# Editing a nanobody against RsfS

A tryptophan on a β-strand marks this site on the ribosomal silencing factor RsfS, from an Armatimonadota bacterium. Charged side chains and aromatic helix residues lie around it. All structures and binding effects here were computed, so they are plausible estimates and not measurements.

Target sequence: MTTEEKVSVVLQALDERKAQEIRVLDVSERTQLTDRLIICSGTSNIHIRAVVDRILEMMKERGIKGIRCEGYREARWVLIDFGDVVVHVFDPEERAYYRLEEFWTRAPRPAEASLPASQAG

Starting nanobody: QVQLQESGGGLVQAGGSLRLSCAASGSIPRESITGWYRQAPGKLRELVAAIIYGELTYYADSVKGRFTISRDNAKNTVYLQMNSLKAEDTAVYYCNAIFRDGGRLGEYWGQGTQVTVSS

Computed backbone of the complex, before any changes:
Amino acid sequence: MTTEEKVSVVLQALDERKAQEIRVLDVSERTQLTDRLIICSGTSNIHIRAVVDRILEMMKERGIKGIRCEGYREARWVLIDFGDVVVHVFDPEERAYYRLEEFWTRAPRPAEASLPASQAG
Amino acid sequence: QVQLQESGGGLVQAGGSLRLSCAASGSIPRESITGWYRQAPGKLRELVAAIIYGELTYYADSVKGRFTISRDNAKNTVYLQMNSLKAEDTAVYYCNAIFRDGGRLGEYWGQGTQVTVSS
Repeated sequence: MTTEEKVSVVLQALDERKAQEIRVLDVSERTQLTDRLIICSGTSNIHIRAVVDRILEMMKERGIKGIRCEGYREARWVLIDFGDVVVHVFDPEERAYYRLEEFWTRAPRPAEASLPASQAG
Repeated sequence: QVQLQESGGGLVQAGGSLRLSCAASGSIPRESITGWYRQAPGKLRELVAAIIYGELTYYADSVKGRFTISRDNAKNTVYLQMNSLKAEDTAVYYCNAIFRDGGRLGEYWGQGTQVTVSS
């Protein structure tokens, strides 16, 4: 399967399970480690696991096994690695805090935007 | 509560190399962003390099091809290998980590290490 076909299958699984705030990023010119990042959110740990399960199921039906799936048990930030496609499924609080897509879509993050941890509250 | 300690800074001639280390006082999970920022006098602190979820690496355009970030999980240490150093790389370098610690999301900073590149 091509990279684009893998992205299409993942997007279909995300749509079927109503994953939220879906972003597809082309990172092939930014890193040599993968070509596409797919970032989305689930509304609860149960929903996140259901989204991940559907992605893995649909890819397996097409003969594609994940190289790695990490964070599944906690279901706050799950990584699914298919090689040329990496999927991140987030709890919304985690996603808002890490702001992952900003690394790839704009100029480097200013340090003042990443304030010390004691800033909690 | 995790603490970060940088080391490996110093004075180096242009074209030279340094390796910075950031030792963490405890485990940093894979579900994290760890990286290096730098701040030159009178300038804003800028992101230099990061490791996302223990796997994906990001580099600022100004350092791409010259700097390499890596992580040794057994030693709870993040490294920045800096090659082909230029005067413009002179700054205080700070280690940073963002992760859930003890049930809460937190951001942690080291105290910084000075890198000075002489012509």

Numbering runs sequentially along each chain, with no antibody scheme, and edited positions are always the binder's. Each step was compared with the reference, the best design up to then, beginning with the starting nanobody.

## Step 1: I to P at position 98, F to R at position 99

This CDR3 variant looked like a far worse predicted binder than the reference. Binder I98 had packed against target Y97 and Y98, while F99 only grazed target Y98. The variant had no reliable pose. Proline may have distorted the backbone, but the two edits could not be separated.

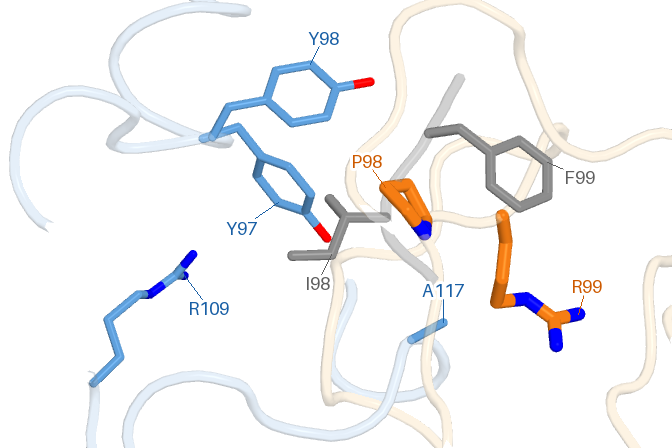
I to P at position 98 and F to R at position 99, overlaid on the earlier pose near target Y97 and Y98, with old side chains gray, new ones orange and target residues blue. Throughout, dashed lines are the polar contacts of just the one model drawn; the description keeps to bonds found in a majority of the models.

## Step 2: S to A at position 32, Y to D at position 108

The pair was annotated as strongly reducing predicted affinity. Binder S32, in CDR1, had brushed target W77 and Y98, and Y108, in CDR3, had no steady contact. Those sparse contacts did not explain why the model could no longer place the binder.

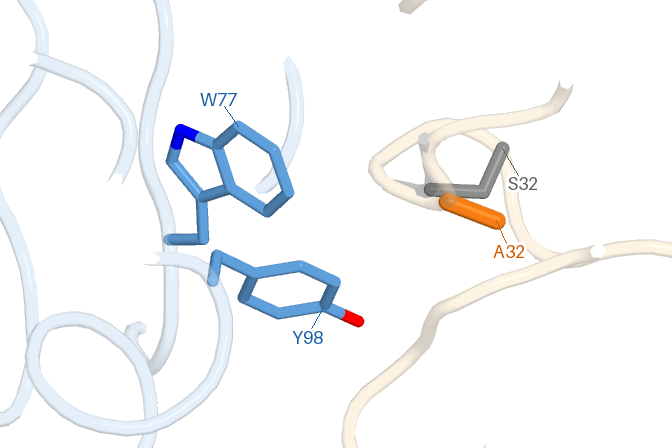
S to A at position 32, overlaid on the earlier pose near target W77 and Y98.

## Step 3: Y to V at position 58, G to R at position 106

With these edits installed, the binder was predicted to be superior, and it became the reference. Binder V58, in CDR2, packed against target F103 and W104 as tyrosine had, so this aromatic patch apparently needed no ring opposite it. In CDR3, R106 skimmed target Y97 just as glycine had. Neither edit could be credited alone.

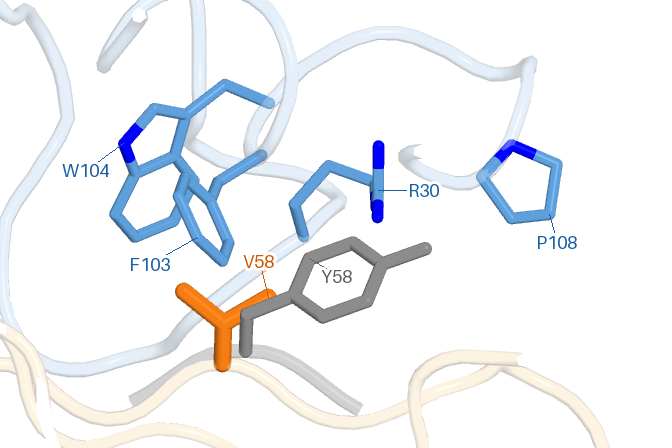
Y to V at position 58, with target F103 and W104.

## Step 4: E to N at position 31, R to I at position 100

The variant looked far worse than the reference in predicted binding and had no dependable pose. Binder E31, in CDR1, had made a backbone hydrogen bond to target Y98. Binder R100, in CDR3, had formed salt bridges with target E93 and E94 and lain against target R76. Isoleucine cannot pair with acids, a plausible but unisolated cause.

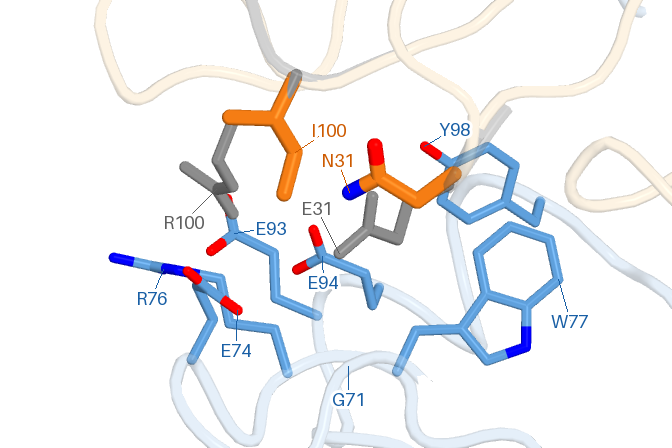
E to N at position 31 and R to I at position 100, overlaid on the earlier pose near target R76, E93, E94 and Y98.

## Step 5: E to V at position 55

This CDR2 edit was annotated as reducing predicted affinity. Glutamate had formed a salt bridge with target R68, although close to the like charges of target E70 and D81. Valine made only glancing contact with target L33, R68 and L79. The pose shifted, and new bonds from CDR3 to target Y97 and R109 did not compensate. Removing the repulsion seemed insufficient when no polar contact remained at this position.

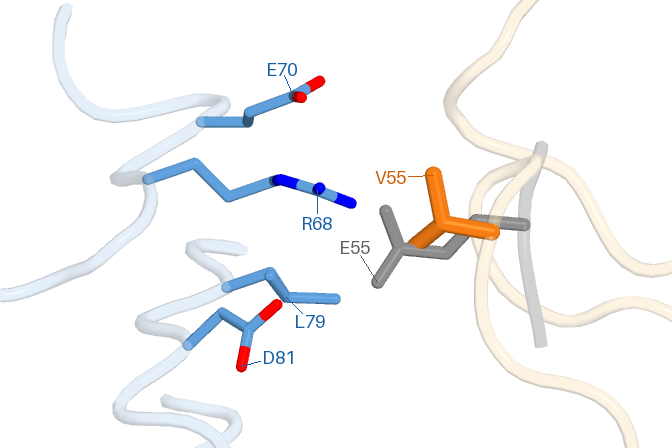
E to V at position 55, with target R68, E70, L79 and D81.

## Step 6: Y to F at position 59, L to F at position 105

With both phenylalanines installed, the binder was predicted to be far inferior, and its placement became uncertain. Binder Y59, in CDR2, had no steady contact, whereas L105, in CDR3, had nestled against target E93, E94, Y97 and Y98. The larger ring may have fitted poorly there, though it was not tried alone.

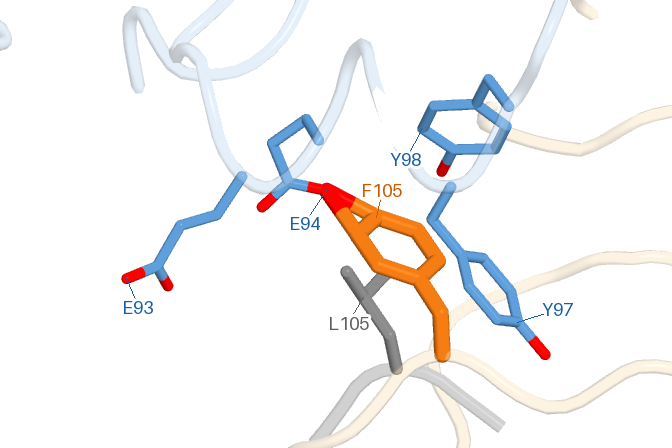
L to F at position 105, with target E93, E94, Y97 and Y98.

## Step 7: L to V at position 105

The valine variant looked like a worse predicted binder than the reference. It still packed against target Y97 and Y98 but no longer reached target E93 and E94. Binder R100 also lost its salt bridge to target E93, and binder E107 its backbone hydrogen bond to target Y97. Leucine's length and shape probably helped seat the whole loop.

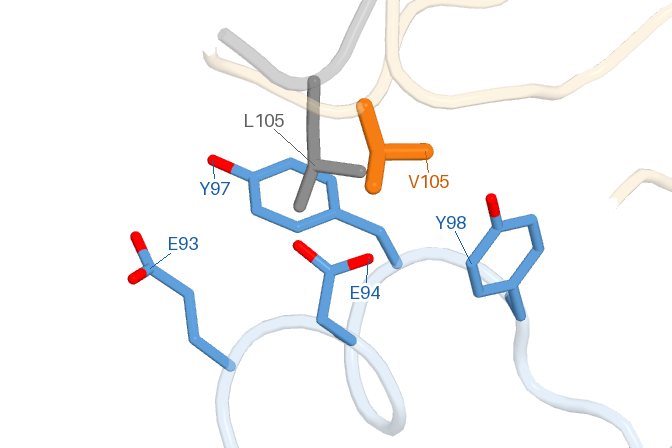
L to V at position 105, with target E93, E94, Y97 and Y98.

## Step 8: S to G at position 32, I to F at position 52

The pair was annotated as sharply lowering predicted affinity, with no trustworthy pose. Binder I52, in CDR2, had sat among target W77, L100, F103 and W104, a hydrophobic cluster that phenylalanine may have crowded. Glycine could also have loosened CDR1, despite the faint contacts of binder S32.

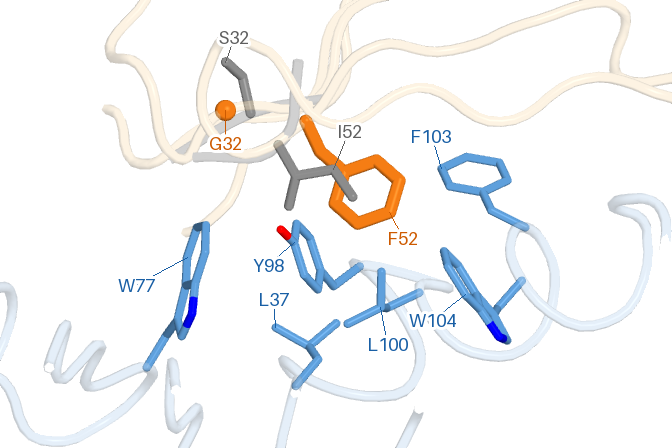
S to G at position 32 and I to F at position 52, with target W77, L100, F103 and W104.

## Step 9: R to K at position 30, E to Y at position 31

With these CDR1 edits installed, the binder was expected to be far inferior and could not be placed reliably. Binder R30 had packed against target E70 and formed a salt bridge with it. Lysine kept the charge but lacked arginine's broad hydrogen-bonding tip, while tyrosine added bulk where binder E31 had bonded through the backbone to target Y98. Either could have mattered.

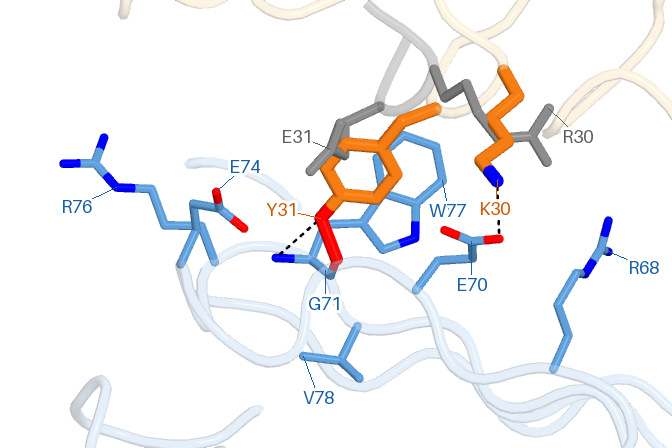
R to K at position 30 and E to Y at position 31, with target R68, E70 and W77.

## Step 10: I to D at position 33, Y to D at position 53

The variant looked like a far weaker predicted binder, with no settled pose. Binder I33, in CDR1, had packed against target Y98 and F103. Binder Y53, in CDR2, had covered target E70, W77 and L79 and hydrogen-bonded to the strand backbone. The aspartates put charge against largely nonpolar surface, one of them beside an acid, which probably made burial costly.

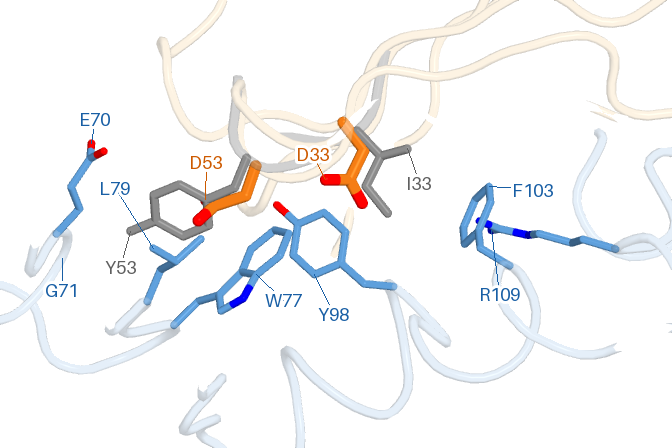
I to D at position 33 and Y to D at position 53, overlaid on the earlier pose near target E70, W77, Y98 and F103.

## Step 11: R to Y at position 30, L to R at position 56

The annotation for this pair was a large predicted loss of affinity, and the model found no convincing pose. Tyrosine could not keep the salt bridge to target E70. Arginine brought charge to CDR2 where leucine had rested on target L33 and L37. Both were plausible liabilities.

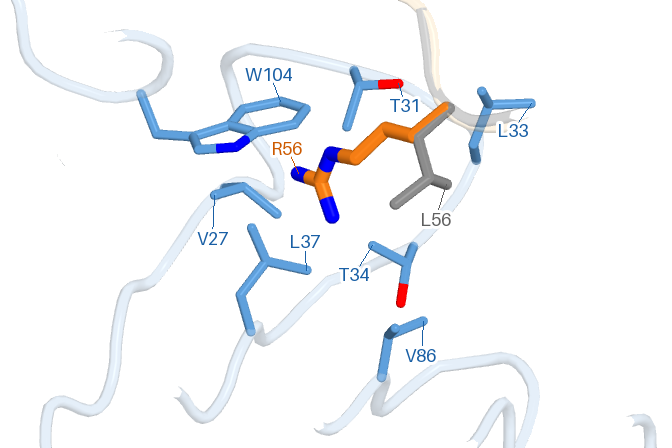
L to R at position 56, overlaid on the earlier pose near target L33, L37 and W104.

## Step 12: E to D at position 55

With aspartate installed, the binder was predicted to be superior, and the edit was carried into the reference. The salt bridge to target R68 remained, but the shorter side chain no longer sat close to target E70 and D81. It probably kept the attraction while shedding the repulsion.

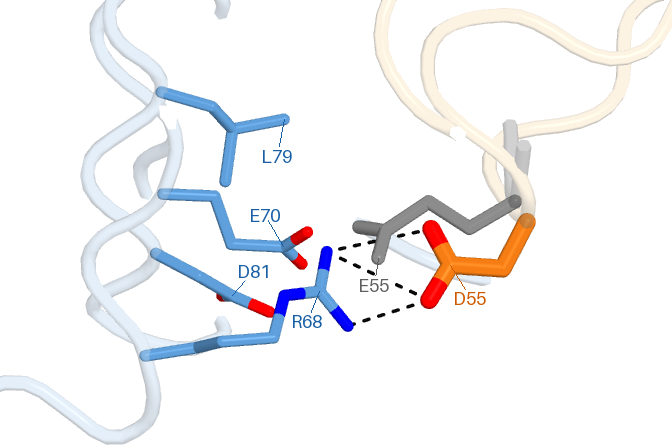
E to D at position 55, with target R68, E70 and D81.

## Step 13: F to M at position 99

The methionine variant looked worse than the reference in predicted binding. Both side chains only grazed target Y98, but framework residue W109 of the binder lost its packing against target P116. The phenylalanine may therefore have acted indirectly, by supporting the shape of CDR3.

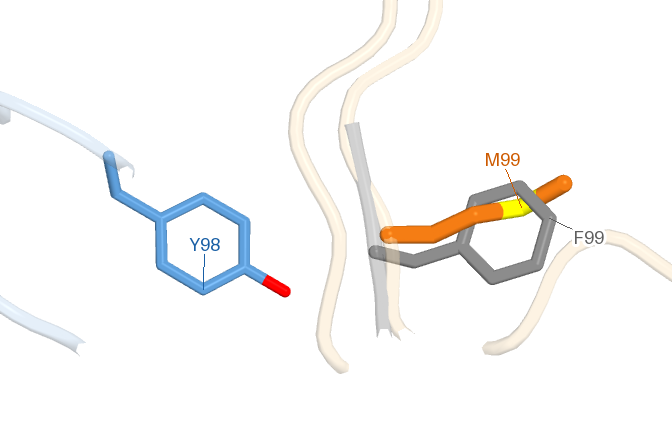
F to M at position 99, with target Y98.

## Step 14: F to N at position 99

This edit was annotated as strongly reducing predicted affinity and left no reliable pose. The light touch on target Y98 could not explain that. Methionine had cost less than asparagine alone or arginine in a pair, suggesting that the loop needed hydrophobic bulk here.

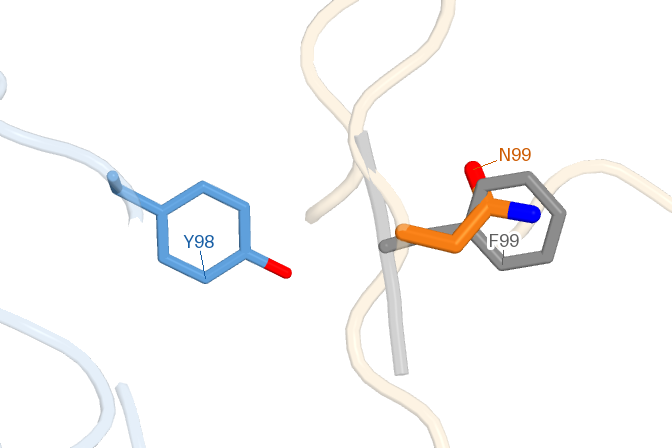
F to N at position 99, overlaid on the earlier pose near target Y98.

## Step 15: R to H at position 100

With histidine installed, the binder was predicted to be far inferior, and its position was unresolved. Shorter and mostly neutral, histidine was a poor substitute for arginine's salt bridges to target E93 and E94. This single edit suggested that the long cation was valuable despite nearby target R76, consistent with step 4.

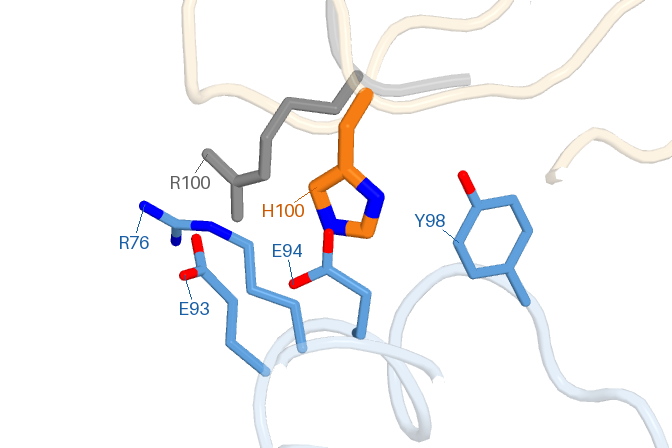
R to H at position 100, overlaid on the earlier pose near target R76, E93 and E94.

## Step 16: D to S at position 55, L to H at position 105

The variant looked like a worse predicted binder than the reference. Serine traded the salt bridge to target R68 for a hydrogen bond. Histidine hydrogen-bonded to target E94 but lost the packing on target Y98, and binder R106 gained a backbone hydrogen bond to target Y97. The new bonds apparently did not repay the lost charge pairing and packing.

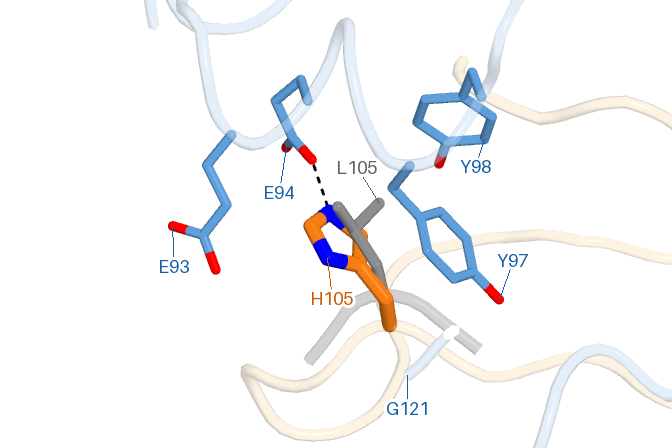
L to H at position 105, with target E93, E94, Y97 and Y98.

## Step 17: T to V at position 57, R to E at position 106

The pair was annotated as roughly neutral for predicted affinity and was not carried forward. In CDR2, valine kept the hydrogen bond to target T31, which used the backbone. Position 106 still skimmed target Y97 with its charge reversed, and binder R30 lost its packing on target E70. Both edited positions seemed tolerant.

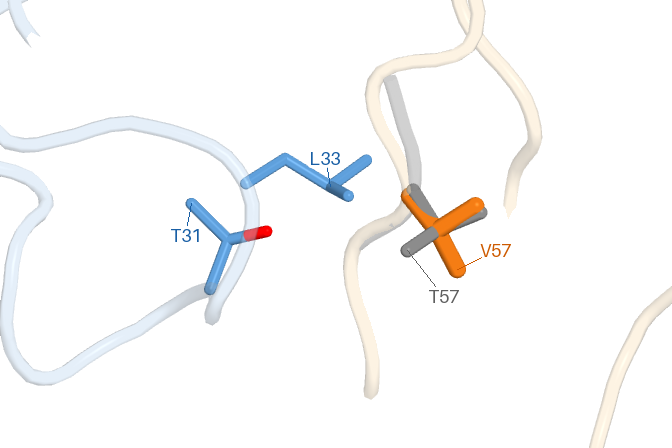
T to V at position 57, with target T31 and L33.

## Step 18: L to S at position 56

With serine installed, the binder was expected to be inferior. Leucine had packed against target T31, L33, L37 and W104, whereas serine only brushed L33. A new hydrogen bond from binder Y53 to the backbone of target G71 did not offset this. Together with step 11, the result suggested a need for nonpolar bulk.

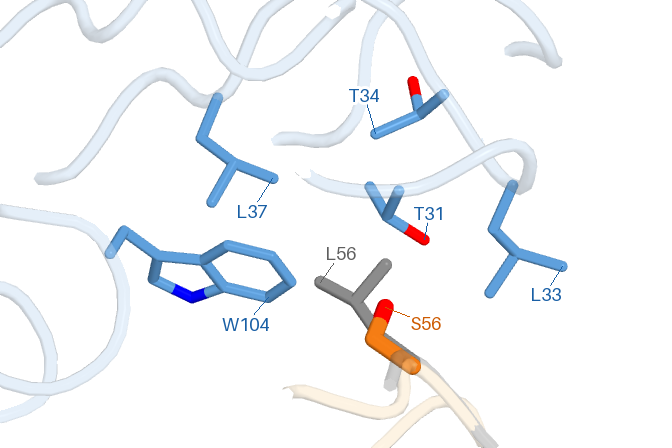
L to S at position 56, with target T31, L33, L37 and W104.

## Step 19: D to Y at position 55, V to P at position 58

This CDR2 variant looked like a better predicted binder and became the reference. Tyrosine gave up the salt bridge but packed against target R68 and L79 and hydrogen-bonded to target D81, turning a like-charged neighbour of the original glutamate into a partner. Proline kept the packing on target F103 and W104. Binder E31 gained contact with target W77, while binder L56 lost target L37. The gain could not be divided between the edits.

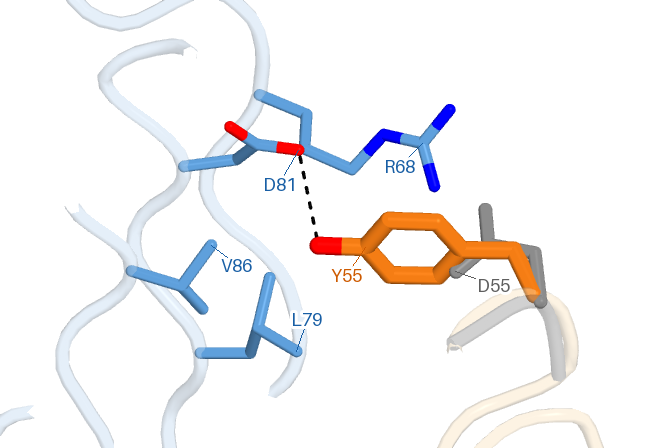
D to Y at position 55, with target R68, L79 and D81.

## The resulting design

The step 19 variant was the overall best, with a confidently modelled interface and far better predicted binding than the start. Its net edits were E to Y at position 55, Y to P at position 58 and G to R at position 106.

Final sequence: QVQLQESGGGLVQAGGSLRLSCAASGSIPRESITGWYRQAPGKLRELVAAIIYGYLTPYADSVKGRFTISRDNAKNTVYLQMNSLKAEDTAVYYCNAIFRDGGRLREYWGQGTQVTVSS

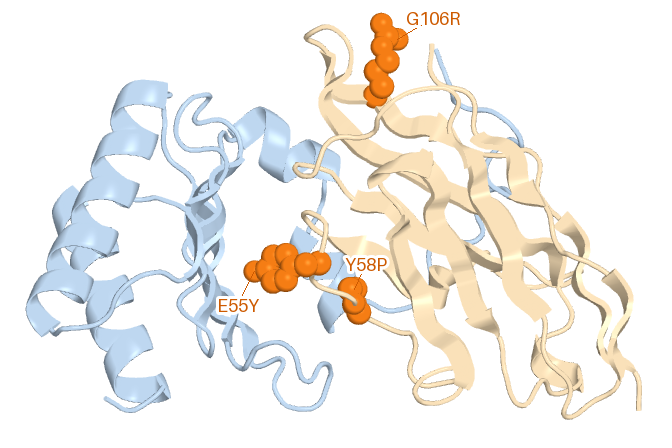
The final complex, with the target pale blue, the binder pale orange and side chains differing from the start as orange spheres.

## What this target wants from a binder

The predictions favored close nonpolar packing on target W77, Y97, Y98, L100, F103 and W104, supplied by binder I33, I52, Y53 and I98, although these were only edited in pairs. Single edits supported leucine at binder positions 56 and 105, and phenylalanine at 99, probably as loop support. Compact valine or proline sufficed at 58.

Around that core, the predictions favored arginine at binder position 100 for target E93 and E94 and, less certainly, at 30 for target E70. Position 55 did best when it engaged target R68 without crowding nearby acids, using aspartate or, alongside proline at 58, tyrosine. Positions 57 and 106 appeared permissive.

The predictions argued against shortening the packing leucines, putting charges or larger rings into the hydrophobic contacts, and replacing those arginines. They also advised caution at binder positions 31 and 32, where every paired edit fared badly.